# Designing a nanobody against a phage head-tail connector protein

The target is a phage head-tail connector protein from Bacillaceae, possibly just one domain of it.

Target sequence: MEVQQVKDILTIKNDKHDVYLTAVLPLFEEKIKKRANNRFLNKDGTEELPVDLQHTLAKWIEWDMNTKAGLESRRMGDVSYNYDNEMPDFVKRDIAPHRKLRFV

The site centers on a helical stretch from Val19 to Lys34, largely hydrophobic at first and charged toward its end. Nearby lie helical Asp64 and the loop residues Arg39, Thr67 and Tyr81 to Asn85.

The binder is a nanobody (VHH), numbered sequentially along its chain.

Starting design: QVQLVESGGGLVQAGGSLRLSCAASGFTISNAHGAWYRQAPGKEREWVAAISPDGSETKYADSVKGRFTISRDNAKNTVYLQMNSLKPEDTAVYYCYVVRRNDYWGQGTQVTVSA

This is the structural model for those sequences.
């Protein structure tokens, strides 16, 4: 998924966030693929998220840009963070229908 | 004072290795995404690698995959770039980039790879 696709979904019309998006977009996409246990391979060997997960990824990035620092300030008196709590519930819910079975 | 300081650049022969460090002061990077960018003379700045806040996810530009490794030590408030099998084409100023809500850039460190 490309930076311009995220900007189109989020109606971002300037380049203000391009450095941020370039750095974080591949990381967020990889977390989705790992959680789904699914690379979403095309026949040519390229990886492509289905359209509903493209929108989910864009919304997750918007959430991260706007929420993360404020949330942590409000919670700093109560809670130890772990890595799994960084993926929002709406993202997990949207991934669930795409998950492939995995054998241990 | 909030700042990022890169170190570890220099002159190296092709095929050699360098390790870049990016130390943050004045803020904690454990909640921030880390990245490295580079800019060669006459070219636009390009993304090289990125790392998630907890270090669990890393991604690389195709031109450096298999040769470069991004890492972090949150206890030392530092992001690293291990550069192996260096090529003359890797010659550039390397910039550390750290972002949470605000973005921060280092001043850059020169890497020069001689043939």

Every structure and binding outcome here is computed, and none is measured. Each trial edits the best design so far, the incumbent, and is compared with it.

## Along the target's helix

Trial 1 is p.Glu57Asp, in CDR2. The binder's Glu57 rests against the target's Leu27, Lys31 and Lys34, forms a salt bridge with Lys34, and sits near the like-charged Glu30. The edit leaves predicted binding essentially unchanged, so the incumbent stays. Asp57 bridges to both lysines but loses the close packing and remains near Glu30, while the binder's His33 picks up Leu27. The gains and losses plausibly cancel.

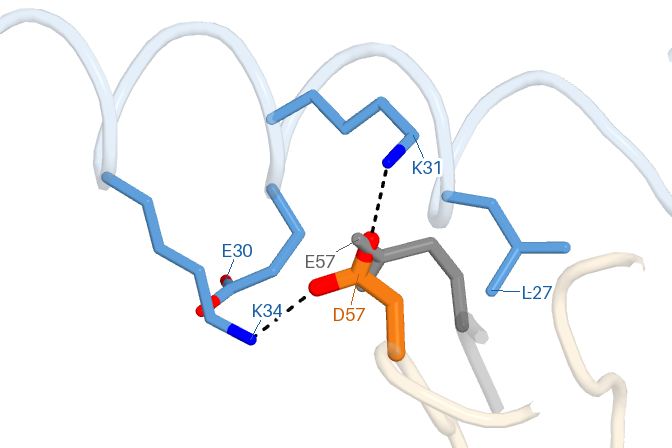
Close-up of p.Glu57Asp, with the old side chain gray, the new one orange, and the target's Leu27, Glu30, Lys31 and Lys34 blue. Only one of the repeated predictions is pictured each time, with dashes for its possible hydrogen bonds; the text follows the consensus of the predictions, so the two can differ.

Trial 2, p.His33Glu, replaces a CDR1 ring that lies against the target's Val24 and Phe28. Given this edit, the model would expect diminished binding, and it is dropped. The variant cannot be placed reliably, so its contacts are unknown. A carboxylate is probably a poor partner for this hydrophobic patch, since burying it means stripping away its water.

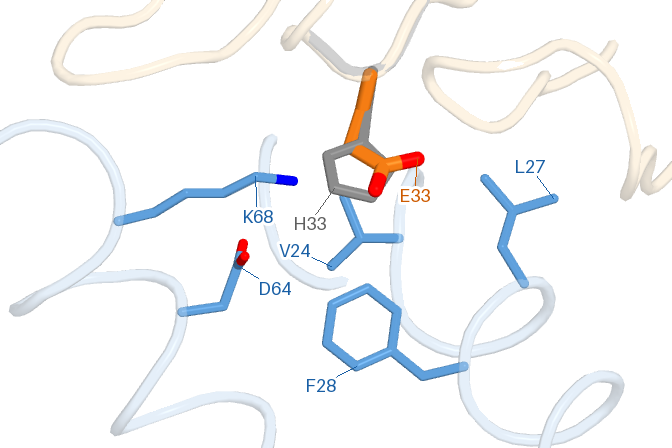
The p.His33Glu variant overlaid on the incumbent's pose, with target Val24, Leu27, Phe28, Asp64 and Lys68.

Trial 3 makes p.Val99Leu in CDR3, where the valine meets the target's Tyr20. For predicted binding, the edit is detrimental and is not kept. No dependable pose emerges. Both residues are hydrophobic, so the likelier issue is fit: the space beside Tyr20 may suit only a compact side chain.

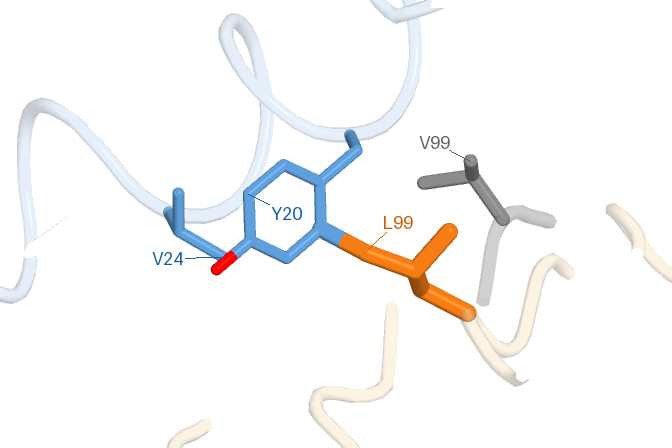
Close-up of p.Val99Leu with target Tyr20 and Val24.

## The edges of the CDR loops

Trial 4 combines p.Ser52Arg/p.Ser56Val/p.Arg100Lys. The old residues only graze the target: Ser52 at Leu27, Ser56 at Lys31 and Lys34, and Arg100 at Tyr20 and Lys68. The computed call is that binding is sharply down, and the set is discarded. The binder's placement becomes uncertain. Arg52 may bring positive charge too near the target's lysines, but no edit can be singled out.

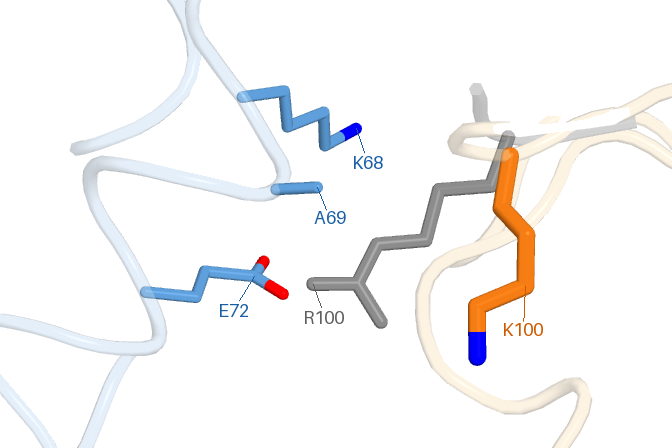
The p.Arg100Lys edit overlaid on the incumbent's pose, with target Lys68, Ala69 and Glu72.

Trial 5 is p.Asn31Tyr/p.Ser56Asp/p.Glu57Lys. The binder's Asn31 brushes the target's Lys68, Ser56 brushes Lys31 and Lys34, and Glu57 holds its salt bridge to Lys34. Computational scoring places the variant far below the incumbent, which stays. With no trustworthy pose, one can only suspect that Lys57 turns attraction to Lys34 into repulsion. The other edits may also contribute.

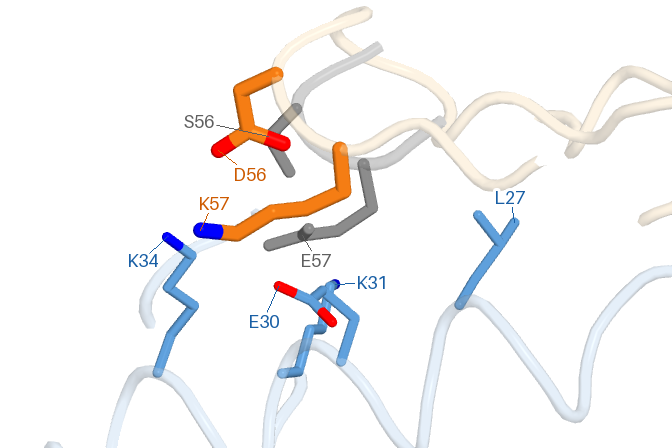
Close-up of p.Glu57Lys/p.Ser56Asp with target Leu27, Glu30, Lys31 and Lys34.

## Around the target's Tyr20 and Ala23

Trial 6 applies p.Ala50Pro/p.Asp54Asn/p.Tyr97Asn. The binder's Ala50 sits against the target's Ala23 and Leu27, while Asp54 has no lasting contact. Tyr97 covers the target's Val19, Tyr20 and Ala23 and hydrogen-bonds to the Tyr20 backbone. The set greatly weakens predicted binding and is dropped. The model finds no clear arrangement. Proline could distort the strand, and asparagine offers much less surface than tyrosine, but these effects cannot be separated.

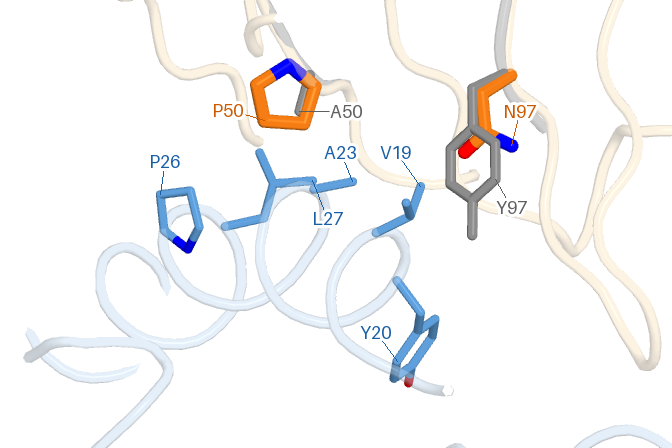
The p.Tyr97Asn/p.Ala50Pro edits overlaid on the incumbent's pose, with target Val19, Tyr20, Ala23, Pro26 and Leu27.

Trial 7, p.Ala35Phe, enlarges a CDR1 residue that just reaches the target's Ala23. The model would expect greatly diminished binding, so alanine stays. The complex has no reliable geometry. A light contact need not mean spare room, and the ring probably holds the target's helix away from the binder.

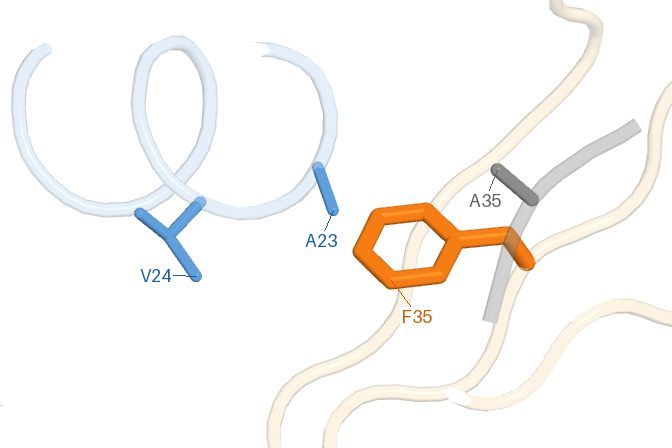
Close-up of p.Ala35Phe with target Ala23 and Val24.

## CDR1 and its neighbors

Trial 8 is p.Asp54Ser/p.Glu57Ser/p.Val99Ile. The binder's Asp54 has no regular partner, Glu57 lies along the target's Leu27, Lys31 and Lys34, and Val99 meets Tyr20. The combination is predicted to be detrimental and is set aside. Its pose is unresolved. Ser57 offers neither charge nor much packing, and Ile99 adds bulk as Leu99 does, so either could be responsible, as could Ser54.

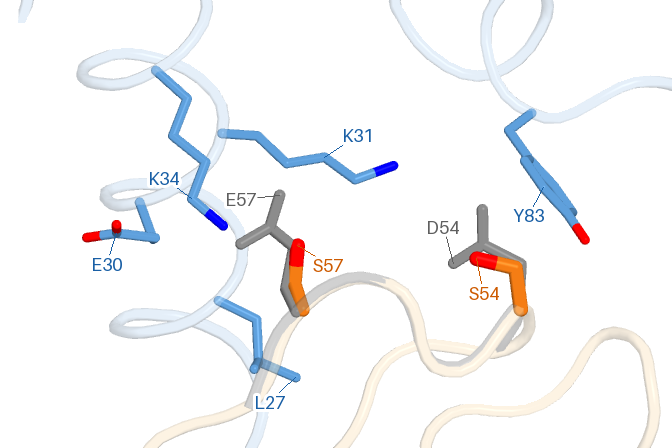
The p.Glu57Ser/p.Asp54Ser edits overlaid on the incumbent's pose, with target Leu27, Glu30, Lys31, Lys34 and Tyr83.

Trial 9, p.Ala32Met, changes a CDR1 residue with no consistent target contact. Here the prediction is that binding is up, and the variant becomes the incumbent. Met32 makes no consistent contact either. However, the binder's His33 gains a hydrogen bond and Arg100 a salt bridge to the target's Asp64, while Tyr97 loses its hold on Tyr20. The effect appears indirect, perhaps because methionine repositions the loops toward Asp64.

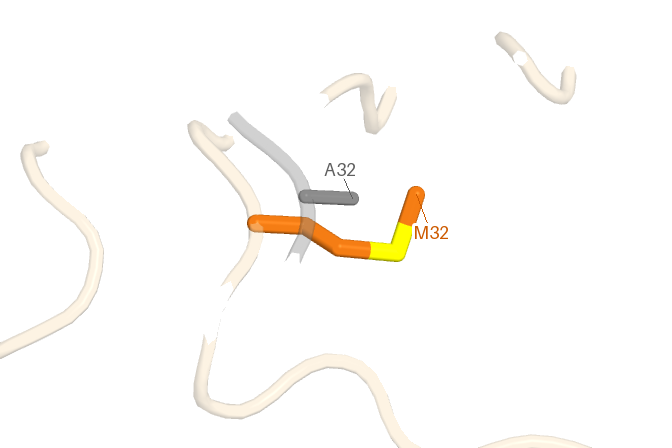
Close-up of p.Ala32Met, with no target residue near enough to be drawn.

Trial 10 is p.His33Met. The histidine now both contacts the target's Val24 and Phe28 and hydrogen-bonds to Asp64. Scoring puts its predicted binding far below the incumbent's, so His33 remains. The variant has no credible placement. Hydrophobicity alone seems insufficient here, as methionine lacks both the flat ring and a hydrogen-bond donor.

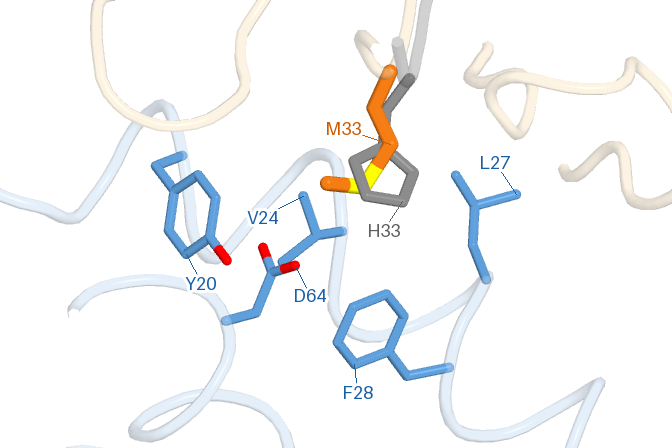
Close-up of p.His33Met with target Tyr20, Val24, Leu27, Phe28 and Asp64.

## Around the target's Leu27 and Glu30

Trial 11 makes p.Lys59Leu in CDR2. The lysine runs along the target's Pro26, Leu27 and Glu30 and forms a salt bridge with Glu30, although it is also near the like-charged Arg39. The edit greatly weakens modelled binding and is not carried forward. The pose is undetermined. Lysine probably does double duty, packing with its hydrocarbon stem and pairing through its tip, which leucine cannot do.

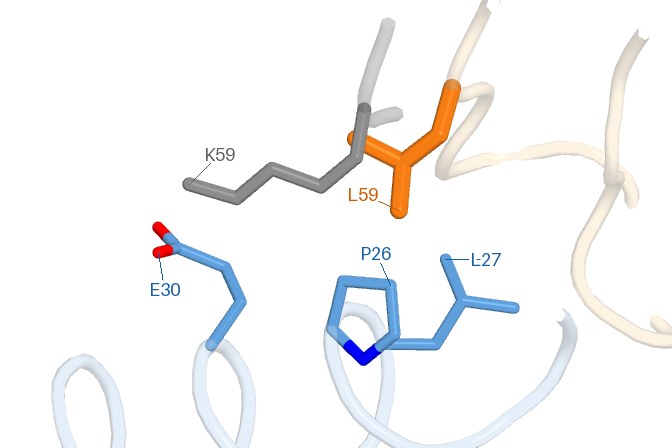
Close-up of p.Lys59Leu with target Pro26, Leu27 and Glu30.

Trial 12 combines p.Ser30Ile/p.His33Tyr/p.Glu57Val. The binder's Ser30 has no stable contact, and His33 engages the target's Val24, Phe28 and Asp64. Glu57 lies against the target's Glu30, Lys31 and Lys34, bridging to Lys34. Given these edits, the model would expect improved binding, and all three enter the incumbent.

Tyr33 keeps the Asp64 hydrogen bond while nestling against Val24, Leu27, Phe28 and Asp64. Val57 gives up the salt bridge but fits against Leu27, Glu30 and Lys31, with no charge to repel Glu30. Ile30 finds no regular partner in this structure. The larger ring and the relieved repulsion are both plausible causes, though neither is isolated.

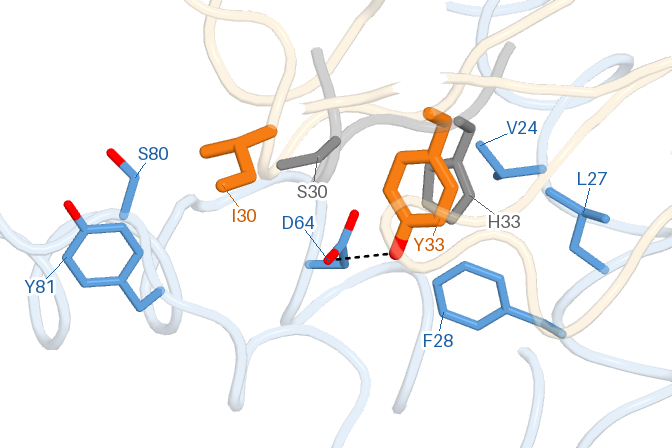
Close-up of p.His33Tyr/p.Ser30Ile with target Val24, Leu27, Phe28, Asp64, Ser80 and Tyr81.

Trial 13, p.Ala50Phe, replaces the methyl group facing the target's Ala23 and Leu27. For binding, it is predicted to be highly detrimental, and the incumbent stands. The model cannot settle on a pose. The helix probably passes too close to accommodate a ring.

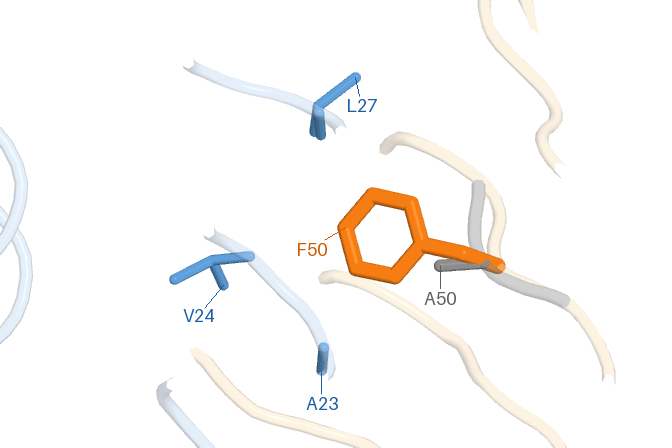
Close-up of p.Ala50Phe with target Ala23, Val24 and Leu27.

## Between the helix and the target's Asp84 loop

Trial 14 is p.Tyr33Leu/p.Ala35His/p.Asp54Gly. The binder's Tyr33 spans the target's Val24, Leu27, Phe28 and Asp64, Ala35 skims Ala23, and Asp54 has no firm contact. The call from the model is that binding is steeply down, so none is kept. No convincing complex results. Losing the ring and donor at 33 and crowding position 35 would both fit earlier trials, but the blame cannot be divided.

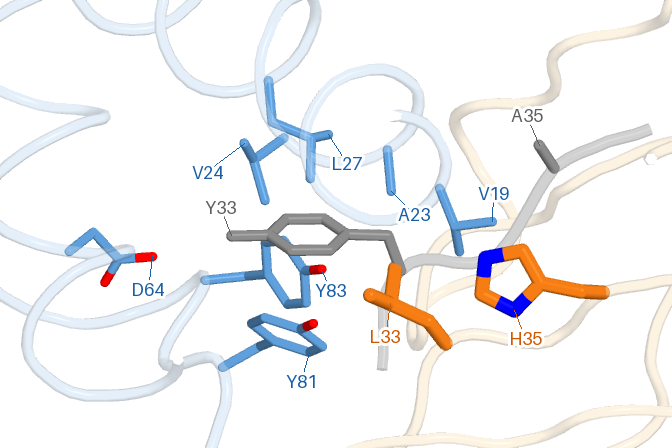
Close-up of p.Tyr33Leu/p.Ala35His with target Val19, Ala23, Val24, Leu27, Asp64, Tyr81 and Tyr83.

Trial 15, p.Asn31Gly, removes the side chain of a CDR1 residue that now hydrogen-bonds to the target's Asp84. Computed scoring places it about level with the incumbent, which keeps Asn31. Glycine retains only a glancing contact with Asp84. The hydrogen bond apparently adds little, perhaps because water can replace it at this edge of the interface.

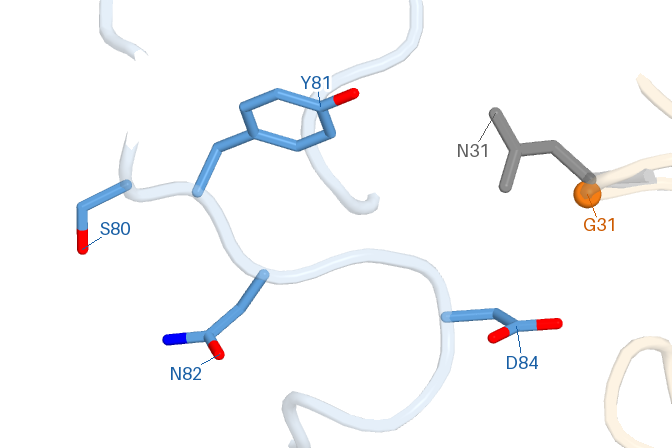
Close-up of p.Asn31Gly with target Ser80, Tyr81, Asn82 and Asp84.

Trial 16 makes p.Ser52Leu in CDR2, where serine only brushes the target's Leu27 and Lys31. The edit strengthens predicted binding and joins the incumbent. Leu52 settles against Leu27, and the binder's Asn31 gains a hydrogen bond to the Asp84 backbone. Meanwhile the binder's Tyr33 loses Leu27 and Tyr97 loses Ala23. Leucine probably covers exposed hydrophobic surface that serine is too small to reach, without the charge that arginine brings in trial 4.

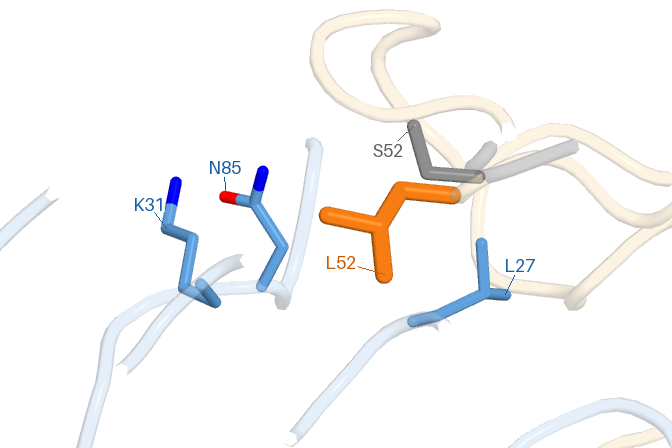
Close-up of p.Ser52Leu with target Leu27, Lys31 and Asn85.

Trial 17 is p.Tyr33Pro. The tyrosine now contacts the target's Tyr20, Val24, Phe28 and Asp64, hydrogen-bonding to Asp64. The model would expect much diminished binding, and the edit is dropped. Pro33 only grazes Leu27, and the binder's Asn31 and Arg100 lose their hydrogen bonds to the Asp84 backbone. Leu52 reaches the target's Phe28 and Ser56 makes a backbone hydrogen bond with Lys34, but these apparently cannot replace the aromatic anchor.

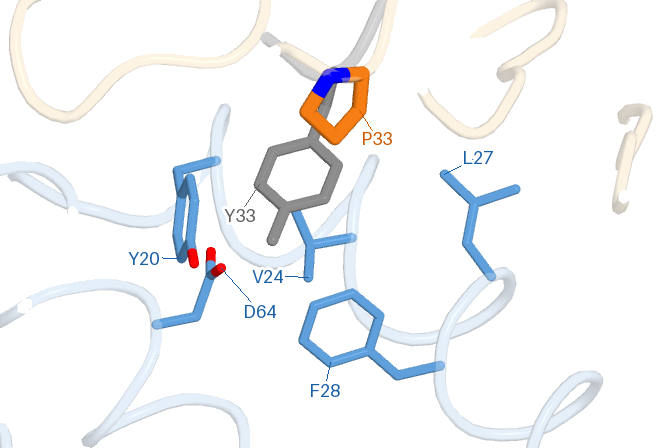
Close-up of p.Tyr33Pro with target Tyr20, Val24, Leu27, Phe28 and Asp64.

Trial 18, p.Ala50Ile, puts a branched side chain where alanine meets the target's Ala23 and Leu27. It is predicted to be severely detrimental, so Ala50 stays. The binder's position is left in doubt. Together with the phenylalanine result, this suggests a tight size limit that hydrophobicity cannot offset.

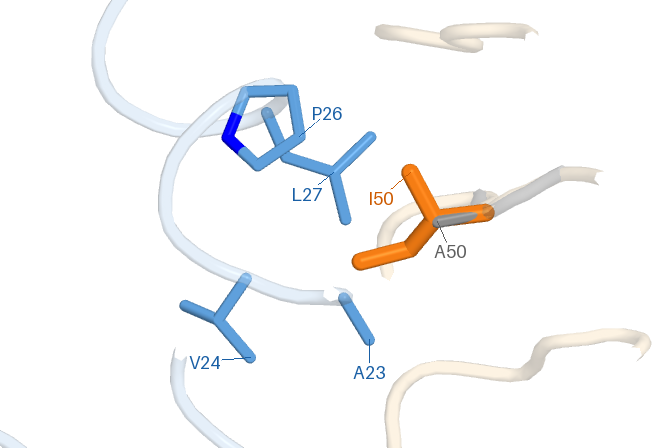
The p.Ala50Ile variant overlaid on the incumbent's pose, with target Ala23, Val24, Pro26 and Leu27.

Trial 19 is p.Ile30Ala. In the current incumbent, Ile30 leans on the target's Tyr81 and Tyr83. The computed call is that binding is roughly flat, and Ile30 is retained. Alanine loses those contacts, and the binder's Asn31 loses its bond to the Asp84 backbone. The contacts do not explain why so little changes, though this loop may simply contribute little.

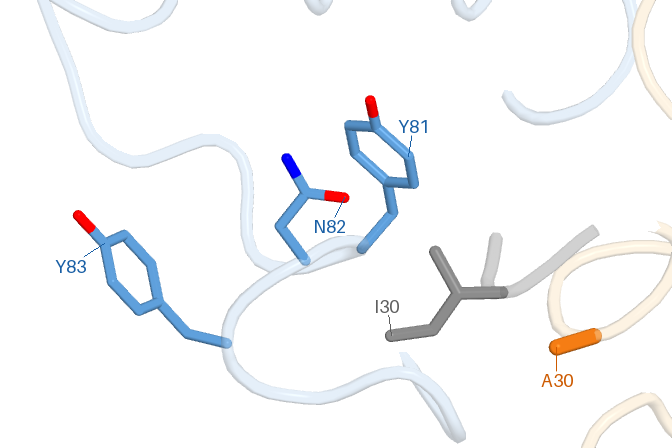
Close-up of p.Ile30Ala with target Tyr81, Asn82 and Tyr83.

## The whole interface

The best design comes from trial 16 and carries p.Ser30Ile/p.Ala32Met/p.His33Tyr/p.Ser52Leu/p.Glu57Val. Its predicted binding is far better than the starting design's, and its interface is modelled with confidence.

Final design: QVQLVESGGGLVQAGGSLRLSCAASGFTIINMYGAWYRQAPGKEREWVAAILPDGSVTKYADSVKGRFTISRDNAKNTVYLQMNSLKPEDTAVYYCYVVRRNDYWGQGTQVTVSA

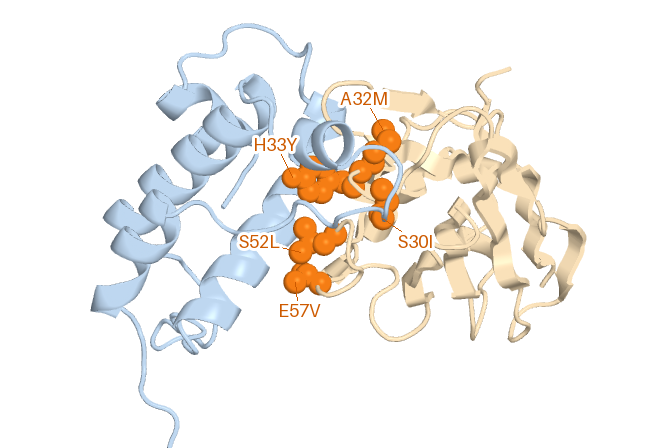
The final complex, with the target pale blue, the binder pale orange, and side chains that differ from the start as orange spheres.

The predictions favor a binder that covers the target's helix closely and also reaches Asp64. At binder position 33 they favor a ring that can donate a hydrogen bond, with tyrosine lying over the target's Val24 and Phe28 and bonding to Asp64. The binder's Arg100 pairs with the same aspartate, apparently helped indirectly by Met32.

Around the target's Leu27, the favored binder has hydrophobic Leu52 and Val57, although valine is only tested alongside other edits. Lys59 supplies both packing and a positive charge for the target's Glu30. Near the start of the helix, the binder's Tyr37, Trp47, Tyr97 and Trp105 provide aromatic contacts with Val19, Thr22 and Pro26, but none is tested alone. The binder's Ile30, Asn31, Pro53, Asp54 and Asn74 meet the target's loop from Tyr81 to Asn85, where positions 30 and 31 each tolerate a smaller residue.

Where the surfaces approach closely, the predictions favor small side chains: alanine at binder positions 35 and 50, and valine at 99. They argue against adding bulk there, removing the charge at 59, or replacing the hydrogen-bonding ring at 33 with an acidic or aliphatic residue.